Student: The target is an apolipoprotein D-like protein from Decapoda, possibly a single domain of it. What chemical problem does its site pose for a minibinder?

Tutor: The site is spread over loops and strands and mixes oily side chains with a few polar and charged ones. A binder has to fit that uneven surface and compensate any polar group it pulls out of water. Every effect described here rests on a model's assessment of a predicted interface, so structures and outcomes alike are computed rather than measured.

Student: Here is the target sequence: MTQFWTLLLLASVCVSFGATSCPNLRLMKNFSTDKYMGVWYEIQAQPNIFQSIKSCLASSYKRVKTEIHVLSEGLDSSGASTTTKSILKIVDPQNPAHMVTDFVPGVEPPFDIVDTDYKTFSCAHSCLSIVGIKTEFVFIYSRNRTLRSNSTQHCLSIFESYGIDLSSLVNTPQRNCHSRHDL

And here is the 64-residue starting binder: DDLQERFDLGAKLFKYLYRLLIKKNAPEETIEEGKRMMRRFIKKYGKINPDAAEVAKEIIKKLD

This is the structural model for those sequences.
């Protein structure tokens, strides 16, 4: 039994100090929020201490008037069923691929659709500079709990083309998922 | 409720930012901007989110 603390893993969030700003990614042109609705499964993401769902993450997107209501379900770090709710808002109707999430009062992180075919994959990005601290996440989603490697590589190639550090990117476990999604 | 969950996330965010500012030896300008952001939060939301405001006040003291 090792007596090491895993404190070295506290830097699991991609954070940069200094004058580094968030990259300006080209977002999906002519993005249709209506076609994006339904269920997306997280396939890969960077570790996120603000996300309590650690495995079997499935997000159900539903349009409610001008908002997009997201119900996320999965298992927490103890294996217990957990749900969270969030609301996405379109800031500029001419650029619907750029959305913002209610997080805490005064902090609305972006949720940006970089590319998707609506039917199989989604490449998403979120970057926020809070007090000069860049906090950046990439996400690869699928309509199924698995995704073809060429679709994963497509998203990765886009992120790499913007110089995004992907070294902390991990697979989101999507095996033996039951009860929560079987409801 | 959802509101309480948002307040808990706010407190977690401030503690996270504190750890990053100290652990990463953030520049003085970054530390001062962090204090300003927390002061703005306290001013605007302190009455409706007193628990997160108290966390922010404590962190400002530690950064002084």
């Amino acid at each position: 039994m090792t007596q090491f603390w895993t404190l070295l893993l506290l830097a699991s969030v991609c954070v940069s100090f200094g004058a580094t700003s968030c990259p300006n990614l080209r977002l999906m042109k002519n993005f249709s929020t209506d076609k994006y609705m339904g269920v997306w499964y997280e396939i890969q993401a960077q570790p996120n201490i603000f996300q309590s769902i650690k495995s079997c993450l499935a997000s159900s997107y539903k349009r409610v008037k001008t908002e997009i209501h997201v119900l996320s379900e999965g298992l927490d770090s103890s294996g217990a069923s957990t749900t969270t709710k969030s609301i996405l808002k379109i800031v500029d109707p001419q650029n619907p691929a750029h959305m913002v999430t209610d997080f805490v009062p005064g902090v609305e992180p972006p949720f940006d659709i970089v590319d998707t075919d609506y039917k199989t994959f989604s490449c998403a990005h979120s970057c926020l500079s809070i007090v000069g601290i860049k906090t950046e996440f990439v996400f690869i989603y699928s309509r199924n709990r698995t995704l073809r490697s060429n679709s994963t590589q497509h998203c990765l190639s886009i992120f790499e083309s913007y110089g995004i550090d992907l070294s902390s990117l991990v697979n989101t476990p999507q095996r033996n998922c039951h009860s929560r999604h079987d409801l | 409720d959802d509101l309480q969950e948002r307040f808990d996330l706010g407190a977690k965010l401030f503690k996270y930012l504190y750890r990053l500012l100290i652990k990463k030896n953030a520049p003085e300008e970054t530390i001062e901007e962090g204090k300003r952001m927390m002061r703005r939060f306290i001013k605007k939301y302190g009455k409706i989110n007193p628990d997160a405001a108290e966390v922010a006040k404590e962190i400002i003291k530690k950064l002084d």

Each candidate is compared with the parent sequence, the best design up to that point. Is the Gly34Ile candidate predicted to bind more tightly than its parent?

Tutor: No, about as tightly in the model, so the substitution is not kept. It adds a branched hydrocarbon to the binder's second helix, but neither version can be placed reliably on the target, leaving no contacts to interpret.

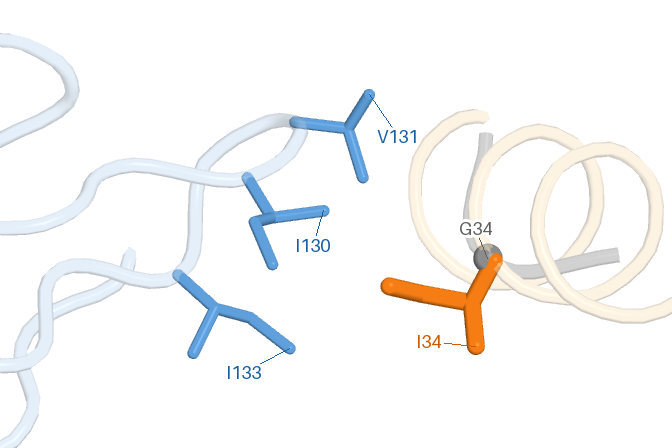
Gly34Ile is shown with the old side chain in gray, the new one in orange, and target residues Ile130, Val131 and Ile133 in blue. In every panel, a dashed line is a polar contact in that particular model; the text goes by what most predictions agree on, which may be fewer bonds.

Student: What happens to predicted binding with Leu9Phe?

Tutor: It gets weaker, and leucine stays. This puts a rigid aromatic ring on the first helix. With the binder's placement uncertain before and after, the cause is unclear.

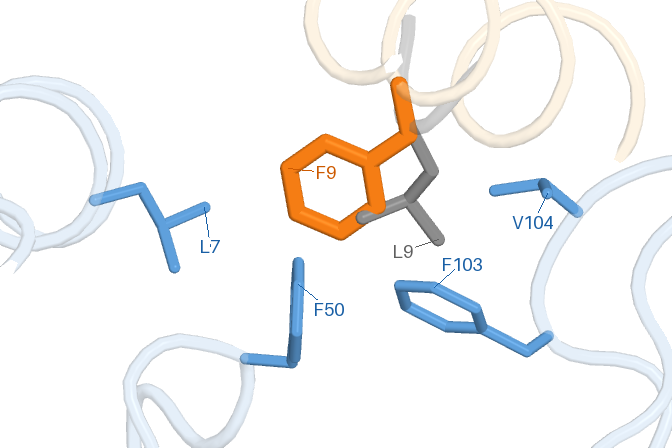
Leu9Phe is shown with target residues Phe50, Phe103 and Val104.

Student: How does Leu9Tyr change the expected affinity?

Tutor: It probably leaves it unchanged, so the parent sequence stands. Tyrosine is phenylalanine plus a hydroxyl, but without a trustworthy arrangement of the two chains, nothing explains why the rings fare differently.

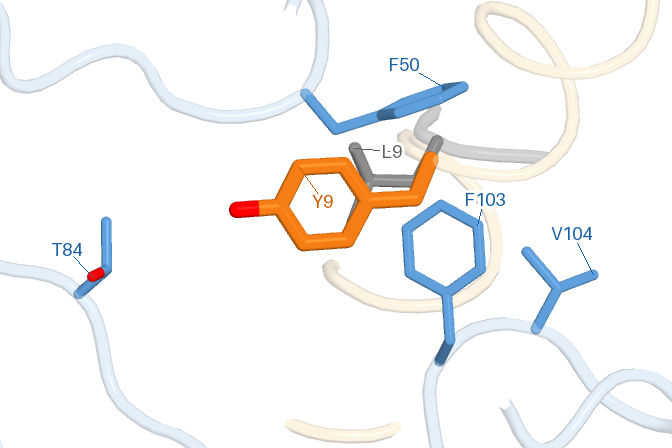
Leu9Tyr is shown with target residues Phe50, Thr84, Phe103 and Val104.

Student: Tell me whether Phe41Val raises modelled binding.

Tutor: It doesn't; it lowers it, and is dropped. Valine is smaller and less suited to a helix, so it might unsettle the binder's second helix. That is only an inference, since neither version docks convincingly.

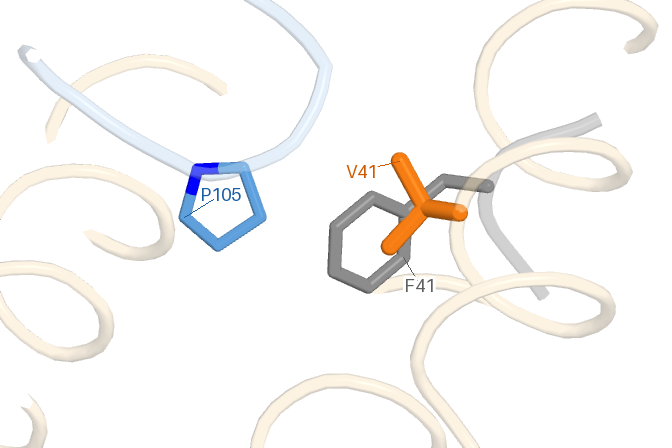
Phe41Val is shown with target residue Pro105.

Student: Is the Leu9Met candidate expected to hold the target more tightly than the parent sequence?

Tutor: No, the prediction is about level, and leucine remains. Methionine has similar bulk and oiliness in a more flexible chain. Where the binder sits is still unresolved.

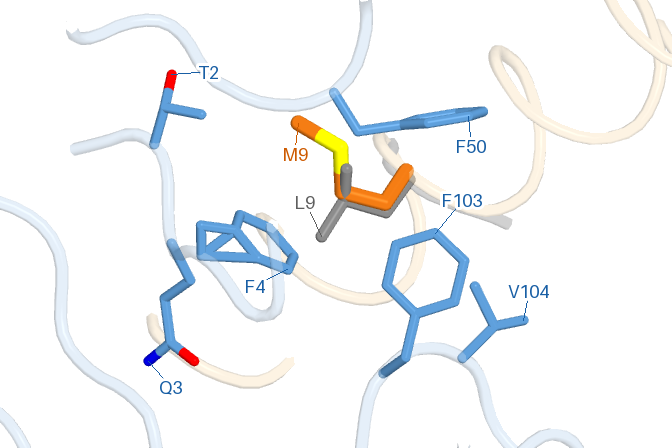
Leu9Met is shown with target residues including Phe50, Phe103 and Val104.

Student: What happens to computed binding if we go with Gly10Trp?

Tutor: Nothing really; it's roughly unchanged. The glycine version has no dependable placement, whereas tryptophan reaches from the first helix to lie against the target's Val104 and Pro105. A broad ring looks suitable for that nonpolar loop, yet the contact brings no clear gain, and it isn't carried forward.

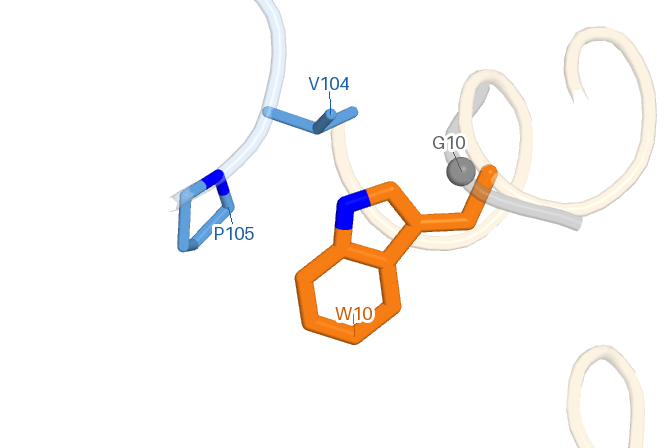
Gly10Trp is shown with target residues Val104 and Pro105.

Student: How does Tyr16Phe affect predicted affinity?

Tutor: It probably lowers it, so tyrosine stays. The substitution removes only a hydroxyl from this first-helix residue, suggesting that the group matters. Both complexes are too uncertain to identify a partner for it.

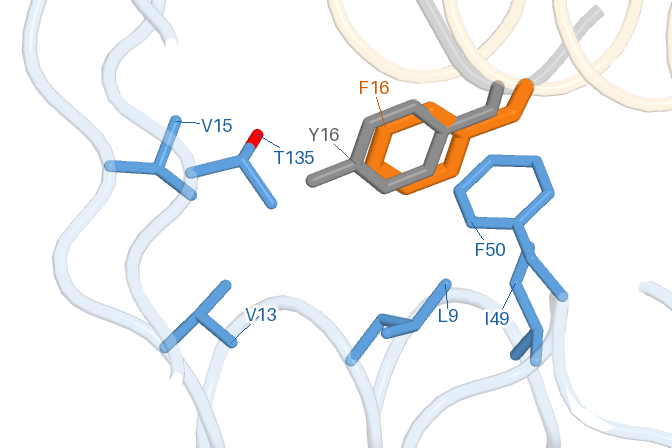
Tyr16Phe is shown with target residues including Ile49, Phe50 and Thr135.

Student: Does Asp2Tyr raise binding in the model?

Tutor: It does, and this candidate becomes the parent sequence. With aspartate, the binder has no settled position. Tyrosine, near the start of the first helix, rests against the target's Lys85 and Asp102 and hydrogen bonds to Asp102. The gain could come from those contacts or from removing a negative charge near the target's carboxylate.

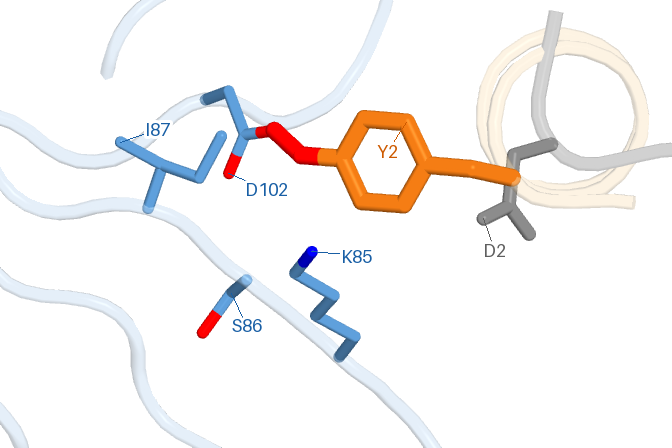
Asp2Tyr is shown with target residues Lys85, Ser86, Ile87 and Asp102.

Student: Is the Gly34Phe candidate predicted to bind more tightly than that new parent?

Tutor: Yes, more tightly, and the substitution is kept. Glycine on the second helix only grazes the target's Val131, while phenylalanine packs against it. The ring plausibly covers a hydrophobic loop residue that glycine leaves exposed. Isoleucine makes no difference in the starting binder, but that sequence lacks Tyr2, so the two side chains aren't directly comparable.

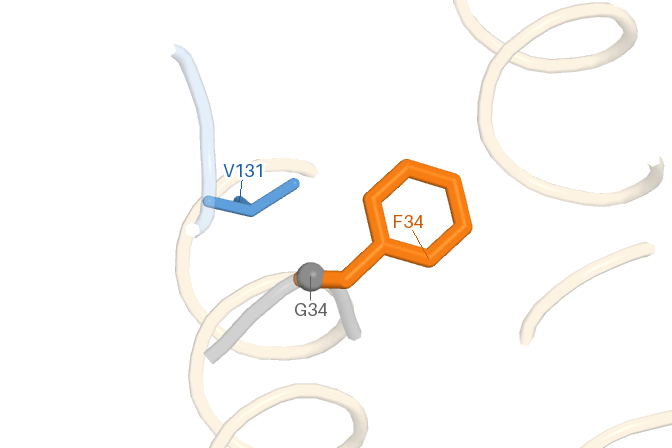
Gly34Phe is shown with target residue Val131.

Student: What does Leu9Val do to modelled binding?

Tutor: It weakens it, so leucine is retained. Leucine lies against the target's Phe50 and Phe103. Valine keeps both and adds Val104, but the binder's Arg6 loses its hydrogen bond to the target's Lys85 backbone and its contact with Phe103, and the binder's Leu13 leaves Val104. A short side chain branching close to the backbone may shift how the helix sits.

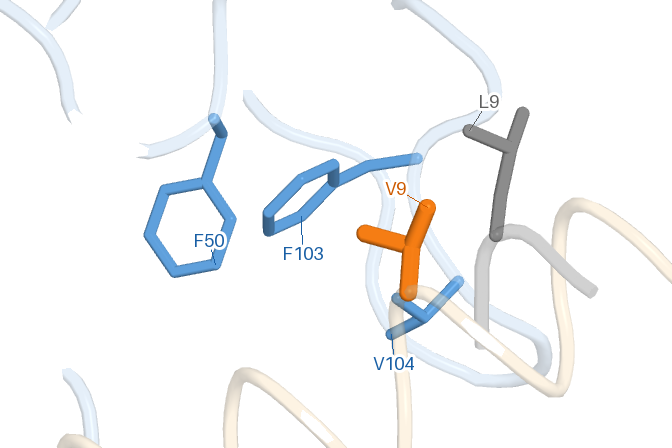
Leu9Val is shown with target residues Phe50, Phe103 and Val104.

Student: How does Leu9Glu change the computed affinity?

Tutor: It probably lowers it, and is set aside. Glutamate keeps contact with the target's Phe103 but loses Phe50, and the binder's Arg6 and Leu13 suffer the same losses as with valine. A carboxylate is costly to remove from water, and these aromatic rings presumably offer little in return.

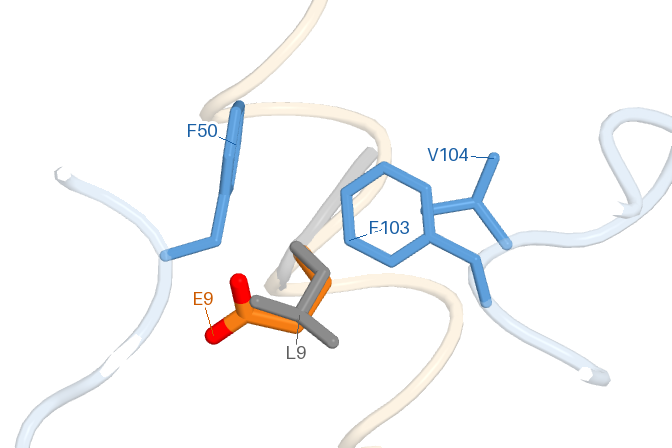
Leu9Glu is shown with target residues Phe50, Phe103 and Val104.

Student: Say whether Arg6Ile raises predicted binding.

Tutor: It doesn't; it lowers it, and arginine stays. From the first helix, arginine forms a salt bridge with the target's Asp102, hydrogen bonds to the backbone of Lys85 and Phe103, and lies along Asp102, Phe103 and Pro105. Isoleucine meets only Val104. The binder's Tyr2 also stops packing against Asp102, while its Leu13 trades Val104 for Phe103. This spot seems to need arginine's reach and polar tip.

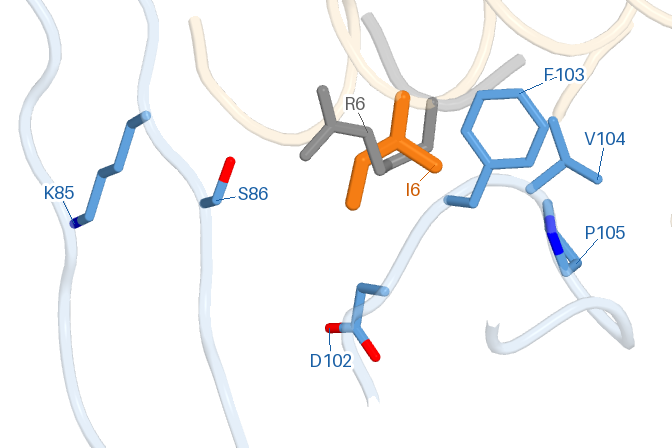
Arg6Ile is shown with target residues including Lys85, Asp102, Phe103, Val104 and Pro105.

Student: Should we expect the Thr30Asn candidate to bind more tightly than the parent sequence?

Tutor: Yes, it is predicted to, and it becomes the new parent. Threonine on the second helix just brushes the target's Val131, whereas asparagine sits against it. The binder's Leu21 also reaches Val131, and its Tyr16 gains a hydrogen bond to the target's Thr135, although Tyr2 loses its packing against Asp102. Asparagine makes no hydrogen bond to the target itself, so the benefit may come from a resettling of the helices.

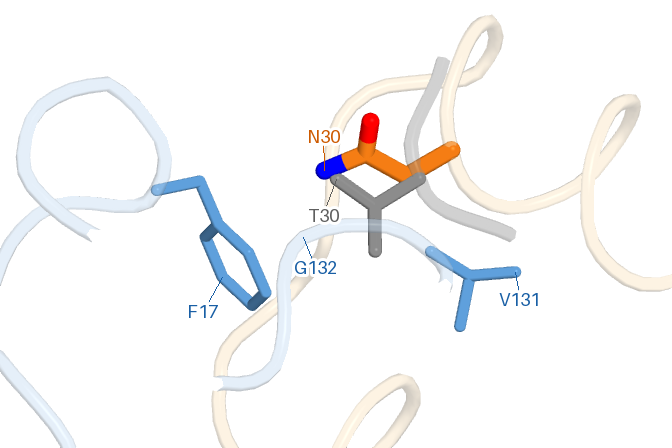
Thr30Asn is shown with target residues Phe17, Val131 and Gly132.

Student: What happens to predicted binding with Leu17Asn?

Tutor: It gets weaker, so the parent sequence holds. This first-helix leucine touches the target's Val131 and Ile133; asparagine keeps only Ile133. The binder's Tyr2 regains its packing against Asp102, but its Tyr16 loses the bond to Thr135 and its Leu21 leaves Val131. A polar amide is probably a poor replacement within this oily cluster.

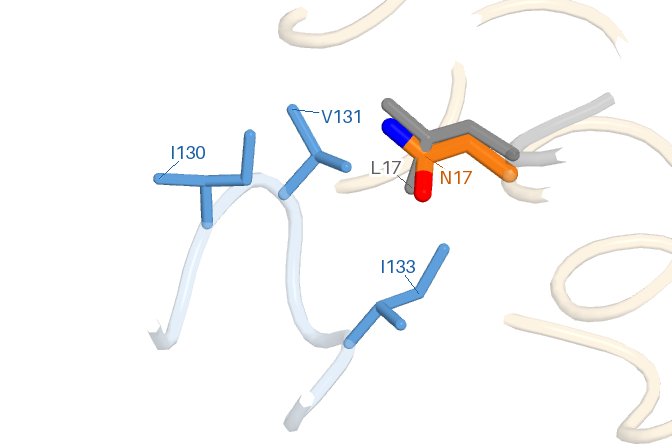
Leu17Asn is shown with target residues Ile130, Val131 and Ile133.

Student: How does Tyr2Asp change the modelled affinity?

Tutor: It probably lowers it, and tyrosine is kept. Aspartate hardly reaches the target's Lys85 and lacks tyrosine's hydrogen bond to Asp102. The binder's Arg6 gains a bond to the Asp102 backbone but no longer packs against Phe103 or Pro105, and its Leu13 loses Val104. Repulsion between the two aspartates could be disturbing this end of the interface.

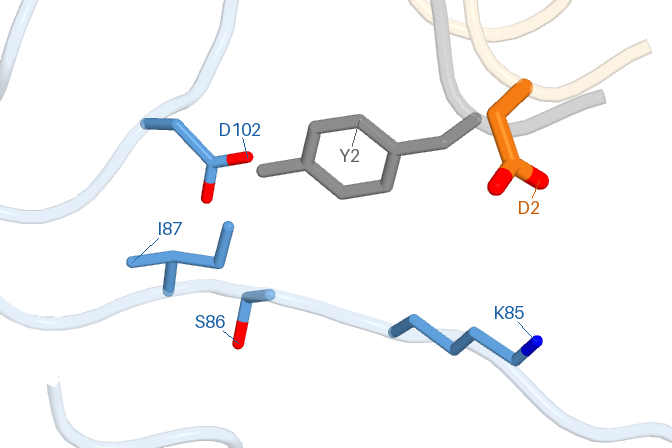
Tyr2Asp is shown with target residues Lys85, Ser86, Ile87 and Asp102.

Student: Does Tyr2Phe raise computed binding?

Tutor: It doesn't; predicted binding is flat, so tyrosine remains. Phenylalanine gives up the hydrogen bond and only skims the target's Lys85 and Asp102, at no evident cost. Tyrosine's advantage over aspartate therefore seems to lie more in being uncharged and aromatic than in its hydroxyl.

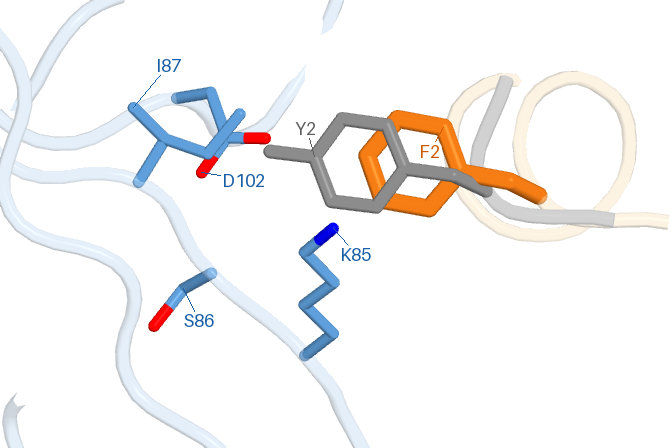
Tyr2Phe is shown with target residues Lys85, Ser86, Ile87 and Asp102.

Student: On the present parent sequence, is Leu9Met predicted to give tighter binding?

Tutor: No, about the same, and it isn't adopted. Methionine preserves leucine's contacts with the target's Phe50 and Phe103 and adds Val104. The binder's Tyr2 also packs against Asp102, and its Leu13 against Val107. Methionine appears to be an adequate stand-in, though the extra contacts bring no clear benefit.

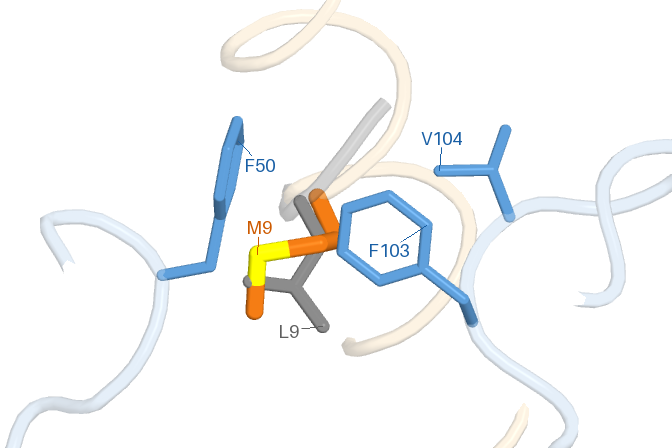
Leu9Met is shown with target residues Phe50, Phe103 and Val104.

Student: What happens to expected binding if we go with Phe7Leu?

Tutor: It improves, and the substitution is carried forward. Both side chains rest on the target's Pro105 from the first helix. Elsewhere, the binder's Tyr2 gains packing against Asp102 and its Leu17 against Ile130, while its Arg6 loses the hydrogen bond to the Phe103 backbone and its Leu9 leaves Phe50. The smaller residue may let the helix seat differently, but these mixed changes don't clearly explain the gain.

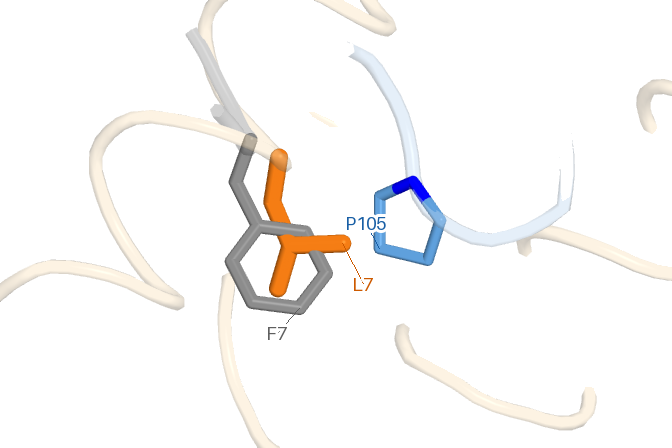
Phe7Leu is shown with target residue Pro105.

Student: Which candidate comes out best overall?

Tutor: The one combining Asp2Tyr, Phe7Leu, Thr30Asn and Gly34Phe. It ranks far above the start in the predictions, and its interface is modelled with confidence. Its sequence is: DYLQERLDLGAKLFKYLYRLLIKKNAPEENIEEFKRMMRRFIKKYGKINPDAAEVAKEIIKKLD

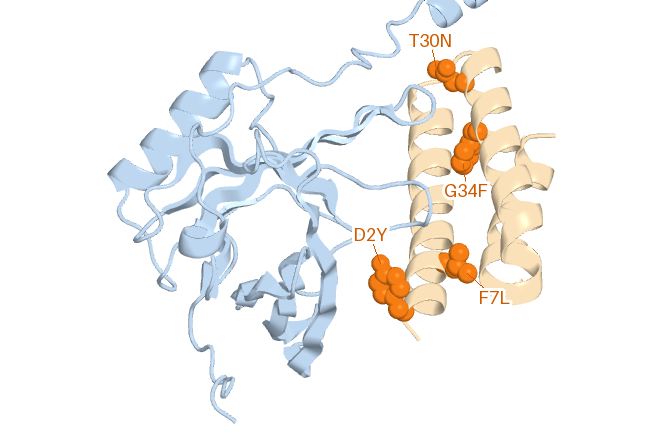
The whole final complex is shown with the target in pale blue, the binder in pale orange, and side chains that differ from the start as orange spheres.

Student: So what does this target want from a binder?

Tutor: The predictions favor a largely hydrophobic first-helix face with a few well-placed polar groups. The binder's Leu7 covers the target's Pro105, Leu9 meets Phe103, and Leu13 spans Phe50, Phe103, Val104 and Ile130. Its Leu17, Leu20 and Leu21 gather around the target's Ile133. From the second helix, Asn30, Glu33 and Phe34 surround the target's Val131, with Met37 on Ile130 and Tyr45 on Pro105.

Among the binder's polar groups, Arg6 pairs with the target's Asp102, Tyr16 hydrogen bonds to Thr135, and Lys12 to the Ile49 backbone. Several of these positions, including 12 and 13, are never varied, so their importance is inferred from contacts alone.

Where there are comparisons, the predictions favor an uncharged aromatic at binder position 2, arginine at 6, leucine at 7 and 17, leucine or methionine at 9, tyrosine at 16, asparagine at 30, and phenylalanine at 34 and 41. They argue against acids at 2 or 9, isoleucine at 6, valine at 9 and asparagine at 17. On the less certain evidence of the starting binder, they also disfavor phenylalanine at 9 or 16 and valine at 41.